# Mutating a nanobody against a plant PCI domain-containing protein

The target was a PCI domain-containing protein from flowering plants (Mesangiospermae): MDPKLTEVAQLFERFKAAFVRNDFDTCSNFLSQLKVKLTEFGSLPPLFQDTPNAVKELTLARDIYEHAVVLSVKIEDQDAFERDFFQLKSYYVDARYVINCLN

The starting binder was a nanobody: QVQLQESGGGLVQAGGSLRLSCAVSGISLSFYLAYWYRQAPGKQRELVAIIFVSGLTTYADSAKGRFTISRDNTKNTVYLQMDNLKPEDTAVYYCNAVDGYNEYWGQGTQVTVSS

Predicted structure:
Amino acid sequence: MDPKLTEVAQLFERFKAAFVRNDFDTCSNFLSQLKVKLTEFGSLPPLFQDTPNAVKELTLARDIYEHAVVLSVKIEDQDAFERDFFQLKSYYVDARYVINCLN
Amino acid sequence: QVQLQESGGGLVQAGGSLRLSCAVSGISLSFYLAYWYRQAPGKQRELVAIIFVSGLTTYADSAKGRFTISRDNTKNTVYLQMDNLKPEDTAVYYCNAVDGYNEYWGQGTQVTVSS
């Protein structure tokens, strides 16, 4: 198992636990850490490098950015909404290319 | 040719319910984020609800607890269940589907909530 992928997945589970409890300050802190760790994955937009775990990395990152957009709506942060929605859309186009190639 | 075709709008008394449907053709909704906006006369467009590709949902505060967005990918259709309707919910409701390059809009369906 890739330890970097496992670390990000575990941190995201902690984010989601805080998210369910509406602890949005904790969510924002975890999200900042998650975004830094995502930069370590070459498969993500804009690089789209072919990695052994590309599909898992892309799916995890998409799910993280979906929650980031939801968080921005809940805390009413328009600037965060625009930034995170813009990032999220990259996963709906470019991740589709990866998924379509595997099919 | 992508088509988003909305239905289910109409006139309803306060406290009533409506279910909007958005039938989609030309694309597969399983790859698209879908959402509902509404616009009342003289007001800015307002986000109502989003359903993400993963199935995650979120709602504007004005809709929370009363409205439910859902999707049936086998019917390629997005729904908005609207309960406990209020006169301030009167607006044209638009169904939308988006990915990173494309955004498709429905024609809108009028919802009118009377006192």

The site was a mostly helical surface, where the target's hydrophobic Val69, Val70, Phe85 and Leu88 lay beside charged Arg62 and Glu66 and a loop carrying Tyr92 and Val93. The nanobody's CDR2 covered the region around Glu66, while CDR1 and CDR3 reached toward Tyr92 and Arg96. Numbering is sequential along each chain and follows no antibody scheme.

All structures and outcomes here were predicted by computer, and none was tested in the lab.

## Step 1: F52W

The predicted effect of enlarging this CDR2 residue was negative. Tryptophan kept phenylalanine's contacts with the target's Glu66, Val69, Val70 and Leu88, but the binder's Leu33, Leu56 and Thr58 all lost some packing. The larger ring may have held its neighbours away from the surface.

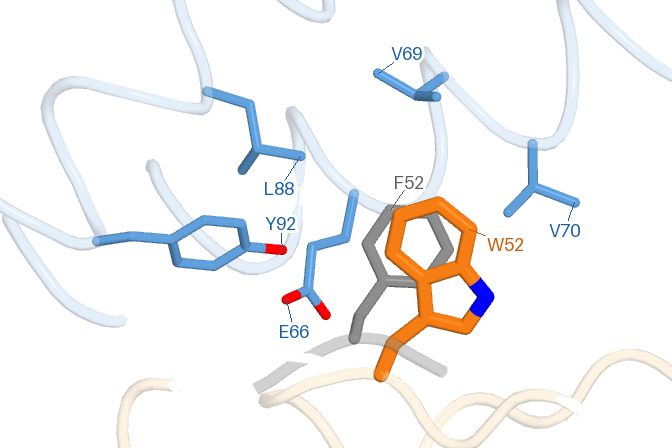
F52W, with the old side chain in gray, the new one in orange, and target Glu66, Val69, Val70, Leu88 and Tyr92 in blue. These views use one predicted model apiece and draw its polar contacts as dashes; the text goes by what most predictions agree on, which may be fewer bonds.

## Step 2: F52N

Asparagine had a strongly negative predicted effect, and the nanobody could no longer be placed reliably on the target. A small polar amide was probably a poor substitute for a ring lying against valines and a leucine.

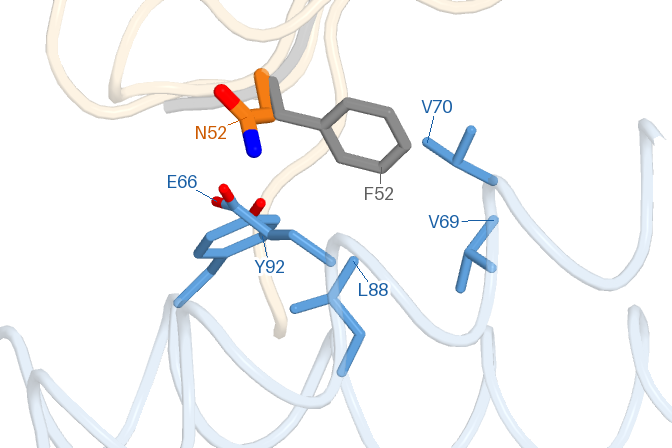
F52N laid onto the earlier design's pose, near target Val69, Val70 and Leu88.

## Step 3: F52R

With arginine, too, the prediction was strongly negative, and no dependable binding arrangement emerged. Arginine could in principle pair with the target's Glu66, but burying a charge among the surrounding hydrophobic residues likely cost more.

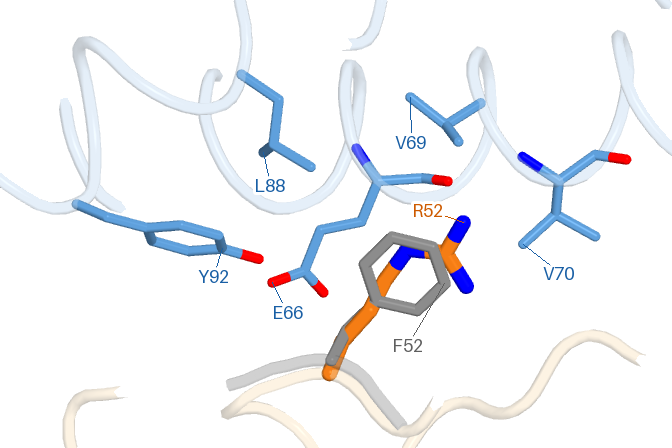
F52R laid onto the earlier design's pose, near target Glu66, Val70 and Leu88.

## Step 4: L33Y + F52L

This pair was strongly negative in the prediction, leaving the binder's position uncertain. Leu33 in CDR1 had rested against the target's Phe85 and Tyr92. Tyrosine added bulk there while leucine removed the ring at binder position 52, and either could have spoiled the fit.

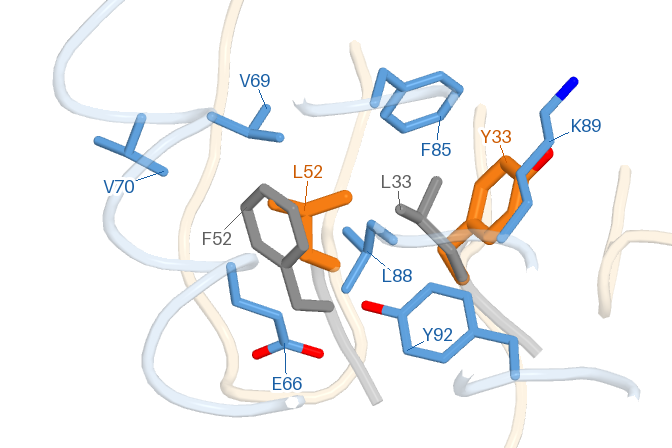
L33Y and F52L, with target Val70, Phe85, Leu88 and Tyr92.

## Step 5: G100Y + Y101F

The predicted effect of these CDR3 mutations was neutral. Where glycine had only grazed the target, Tyr100 lay against Lys89, Ser90 and Val93 and formed backbone hydrogen bonds with Lys89 and Tyr92. Binder residue 101 switched from target Val93 to Tyr97. Meanwhile, the binder's Phe31 and Asp99 lost their interactions with target Arg96, and Asp99 left Val93, so gains and losses may have cancelled.

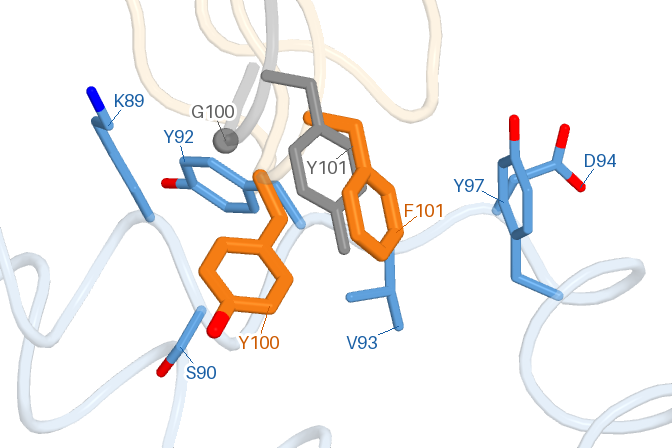
G100Y and Y101F beside target Lys89, Ser90, Tyr92, Val93 and Tyr97.

## Step 6: Y32V + F52V + G100D

Together these had a large negative predicted effect, with no trustworthy complex to inspect. The binder's Tyr32 and Gly100 had made only glancing contacts, which makes the loss of the well-packed Phe52 a plausible cause, though the step did not isolate it.

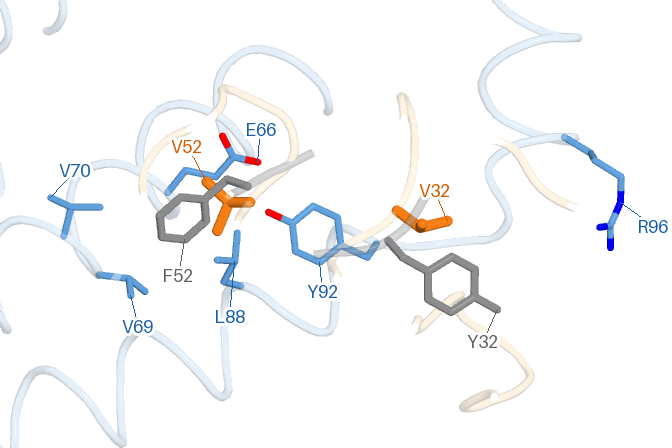
F52V and Y32V, with target Glu66, Val70, Leu88, Tyr92 and Arg96.

## Step 7: F52Y + T58A + G100W

The predicted effect was again strongly negative, and the starting nanobody remained the best design so far. The mutations added a hydroxyl to the binder's ring at 52, shortened a CDR2 residue that had touched target Val70, and put a bulky ring in CDR3. Without a reliable placement, contacts could not show which mattered.

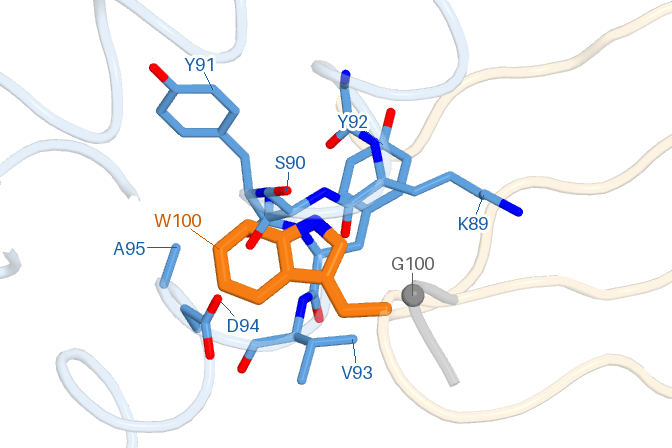
G100W laid onto the earlier design's pose, along the target stretch from Leu88 to Ala95.

## Step 8: L33I + T58I + V98D

This combination had a positive predicted effect and became the best design so far. In CDR1, Ile33 kept leucine's contacts with target Phe85 and Tyr92. In CDR2, Ile58 reached target Val73 as well as Val70, a natural match for a nonpolar side chain. In CDR3, Asp98 formed a salt bridge with target Lys89, which valine had only brushed.

The binder's Tyr35 and Phe52 also gained contact with Phe85, and its framework residues Asp61 and Lys64 no longer sat near like charges on the target. No single mutation can take the credit.

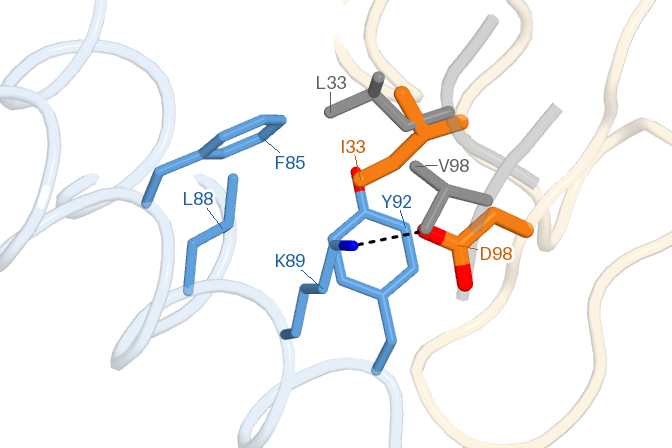
L33I and V98D beside target Phe85, Leu88, Lys89 and Tyr92.

## Step 9: V53I + L56T

Made on that new design, these CDR2 mutations were strongly negative in the prediction. Leu56 had covered the target's Glu66, His67 and Val70, whereas the smaller, more polar threonine reached only His67. Ile53 gained contact with target Arg62 but lacked valine's backbone hydrogen bond to Tyr92, and binder Tyr35 came away from Phe85. Both mutations may have loosened the fit.

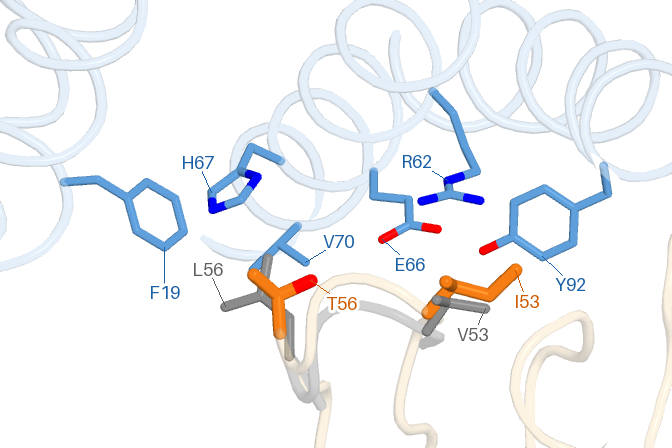
V53I and L56T, with target Arg62, Glu66, His67, Val70 and Tyr92.

## Step 10: Y32E + I33L + S54D

The net predicted effect was negative. Ser54 in CDR2 had hydrogen bonded to target Glu66 through both side chain and backbone. Aspartate kept the backbone bond and added one to target His67, but brought a negative charge close to Asp63 and Glu66, a likely source of repulsion.

The binder's Glu32 gained a salt bridge with target Arg96 and Leu33 retained isoleucine's partners, while Tyr35 and Phe52 lost contact with target Phe85.

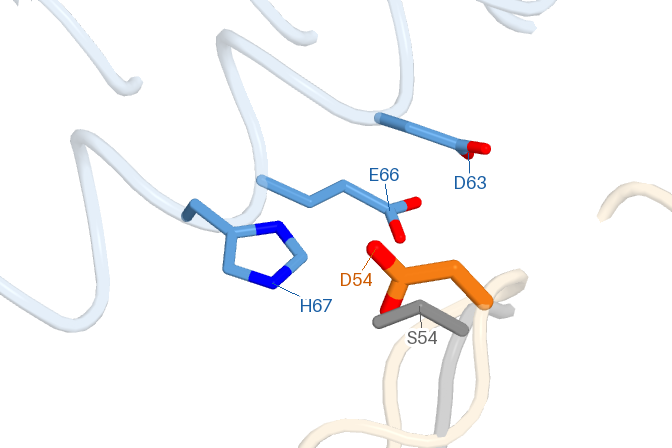
S54D beside target Asp63, Glu66 and His67.

## Step 11: Y32V

On its own, this CDR1 mutation had a positive predicted effect, and it was carried forward. Tyrosine and valine both merely skimmed target Tyr92, so the contacts do not explain the gain. The result does suggest that Y32V was not the main problem in step 6.

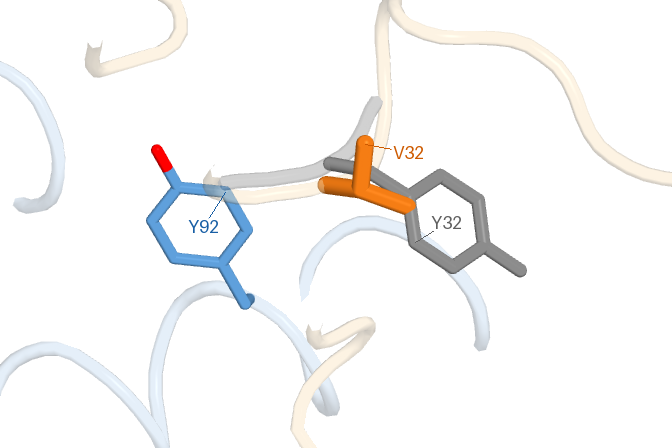
Y32V near target Tyr92.

## Step 12: F52V + V53N

For this CDR2 pair, the prediction was negative. Asn53 preserved valine's contacts with target Arg62 and Tyr92, along with its backbone hydrogen bonds. Val52 touched only target Glu66, giving up Val70, Phe85 and Leu88. That lost hydrophobic coverage is the likelier explanation.

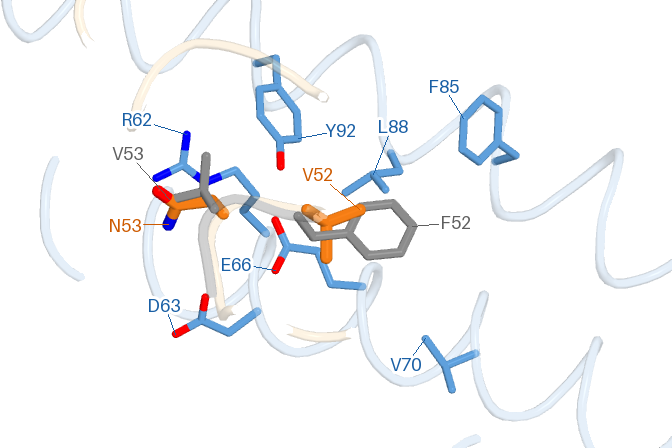
F52V and V53N, with target Arg62, Glu66, Val70, Phe85, Leu88 and Tyr92.

## Step 13: D99N

Removing this CDR3 charge left the prediction essentially unchanged, and the mutation was not kept. Aspartate had formed a salt bridge with target Arg96, while asparagine made only faint contact with Tyr92 and Val93. The bridge apparently contributed little, as is common when water competes for charged groups.

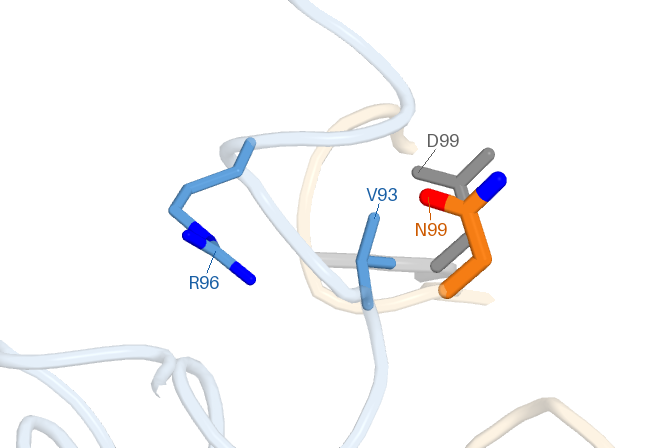
D99N beside target Val93 and Arg96.

## Step 14: I27E + I33R + T57V

A large negative predicted effect followed. Glu27 in CDR1 gained a salt bridge with target Arg96, and position 57 in CDR2 lost a marginal contact with Val70. Arg33 still met target Phe85 and Tyr92, but the binder's Tyr35 and Phe52 left Phe85, and Val53 lost its backbone bond to Tyr92. A long, charged side chain at 33 may have disturbed this aromatic cluster.

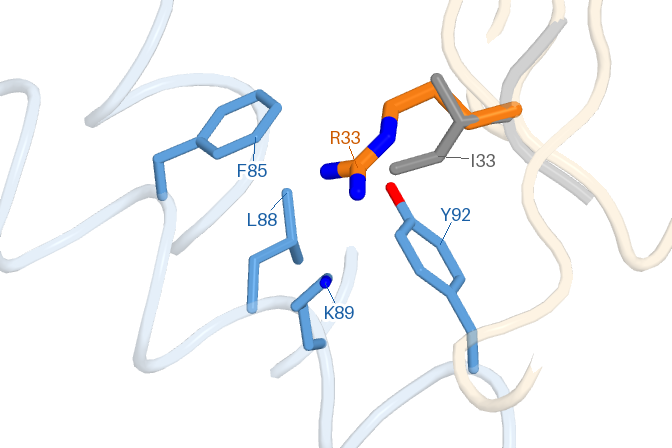
I33R among target Phe85, Leu88, Lys89 and Tyr92.

## Step 15: F52L

Tested alone, leucine had a negative predicted effect. Like valine, it kept target Glu66 but lost Val70, Phe85 and Leu88, and the binder's Phe31, Tyr35 and Val53 also lost contacts. Since tryptophan had fared worse than phenylalanine too, this spot seemed to need a particular size and shape as well as hydrophobicity.

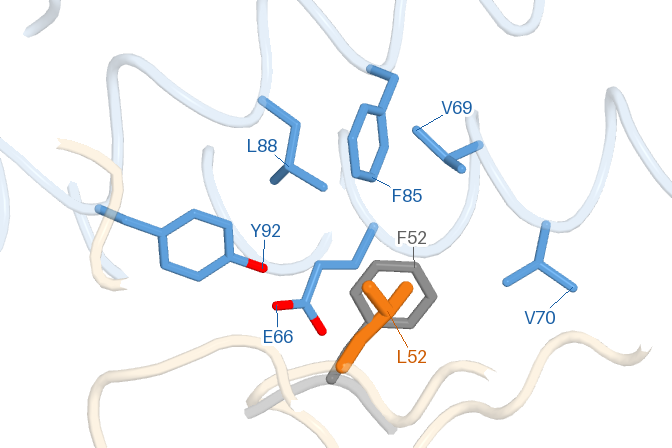
F52L, with target Glu66, Val70, Phe85 and Leu88.

## Step 16: S28Q

The predicted effect here was neutral, and serine stayed. Neither residue made lasting contact with the target from this CDR1 position, so the longer side chain probably had nothing to engage.

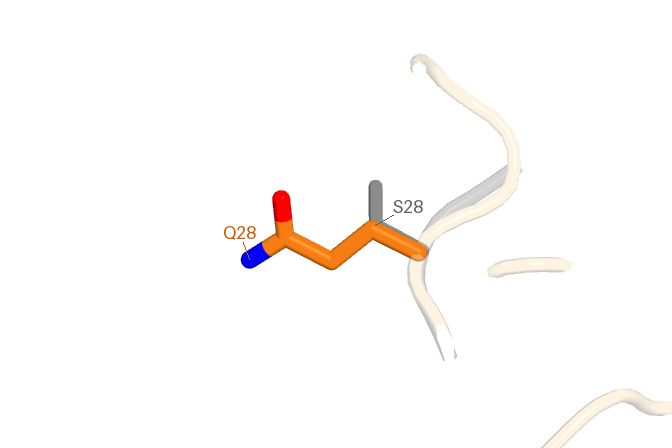
S28Q, with no target residue close enough to be drawn.

## Step 17: T57Q + Y101S

These mutations made no appreciable difference to the prediction and were not retained. Gln57 in CDR2 lost threonine's light touch on target Val70, while Ser101 in CDR3 grazed Val93 just as tyrosine had. Both positions appeared peripheral in this design.

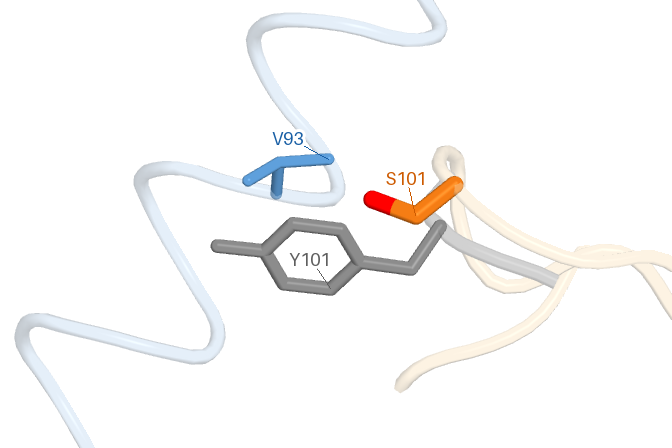
Y101S near target Val93.

## Step 18: F31L + G100L

The predicted effect was positive, and both mutations were kept. Where glycine had scarcely reached the target, Leu100 in CDR3 settled against Lys89, Ser90 and Val93 and made a backbone hydrogen bond with Tyr92. In CDR1, Leu31 gave up phenylalanine's contact with target Ile99 and only brushed Tyr92.

Elsewhere, binder Ile33 gained target Lys89, binder Asp99 traded its Arg96 salt bridge for contact with Tyr92, and binder Val53 lost its backbone bond to Glu66. Filling the space at position 100 is a plausible source of the gain, but neither mutation was tested alone.

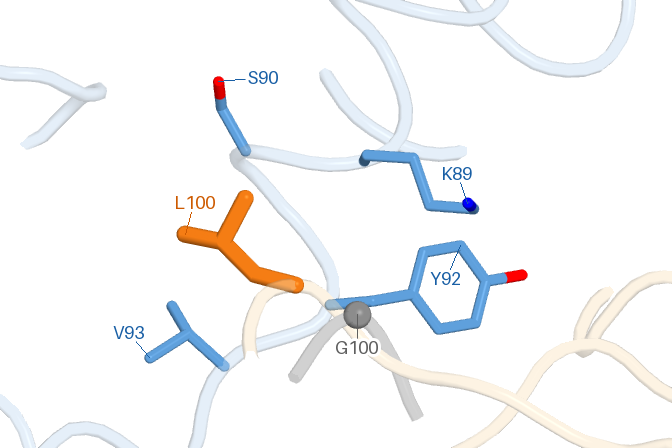
G100L against target Lys89, Ser90, Tyr92 and Val93.

## The final design: F31L + Y32V + L33I + T58I + V98D + G100L

The best design overall combined the mutations from steps 8, 11 and 18. It was predicted to be far better than the starting nanobody, and its interface was modelled with confidence.

Its sequence was: QVQLQESGGGLVQAGGSLRLSCAVSGISLSLVIAYWYRQAPGKQRELVAIIFVSGLTIYADSAKGRFTISRDNTKNTVYLQMDNLKPEDTAVYYCNADDLYNEYWGQGTQVTVSS

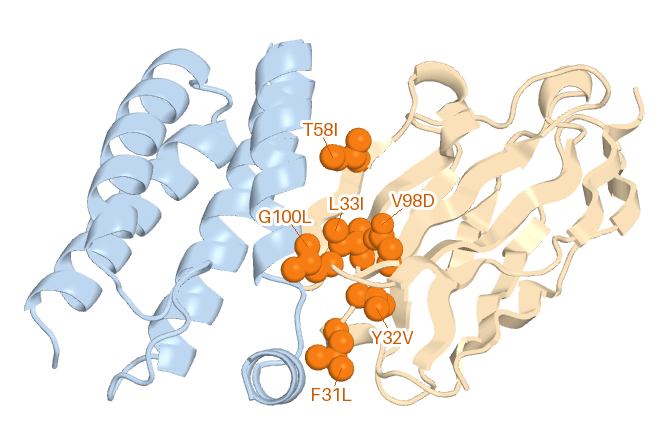
The whole final complex, with the target in pale blue, the binder in pale orange and the side chains that differ from the start as orange spheres.

## What this target wants from a binder

The predictions favor an interface centred on phenylalanine at binder position 52, facing the target's Glu66, Val70, Phe85 and Leu88. Every design that replaced it fared worse. Around it they favor aliphatic side chains: Ile33 against target Phe85 and Tyr92, Val53 against Arg62 and Tyr92, and Leu56 and Ile58 along the helix bearing Val70. The binder's Tyr35 adds aromatic contact with Phe85.

At the margins, the favored design places a small, neutral hydrogen bond donor, Ser54, beside target Glu66, an acidic Asp98 opposite Lys89, and a hydrophobic Leu100 by Ser90 and Val93. Apart from Phe52, these preferences rest on modelled contacts and combined mutations, so they are less certain. Valine at binder position 32 helped on its own, for no visible reason.

The predictions argue against resizing the ring at 52 or putting a polar residue there. More tentatively, they disfavor arginine at 33, a shorter polar residue at 56, and an acid next to the target's Asp63 and Glu66. Salt bridges to target Arg96 appeared dispensable, and did not rescue designs that had lost packing around Phe85.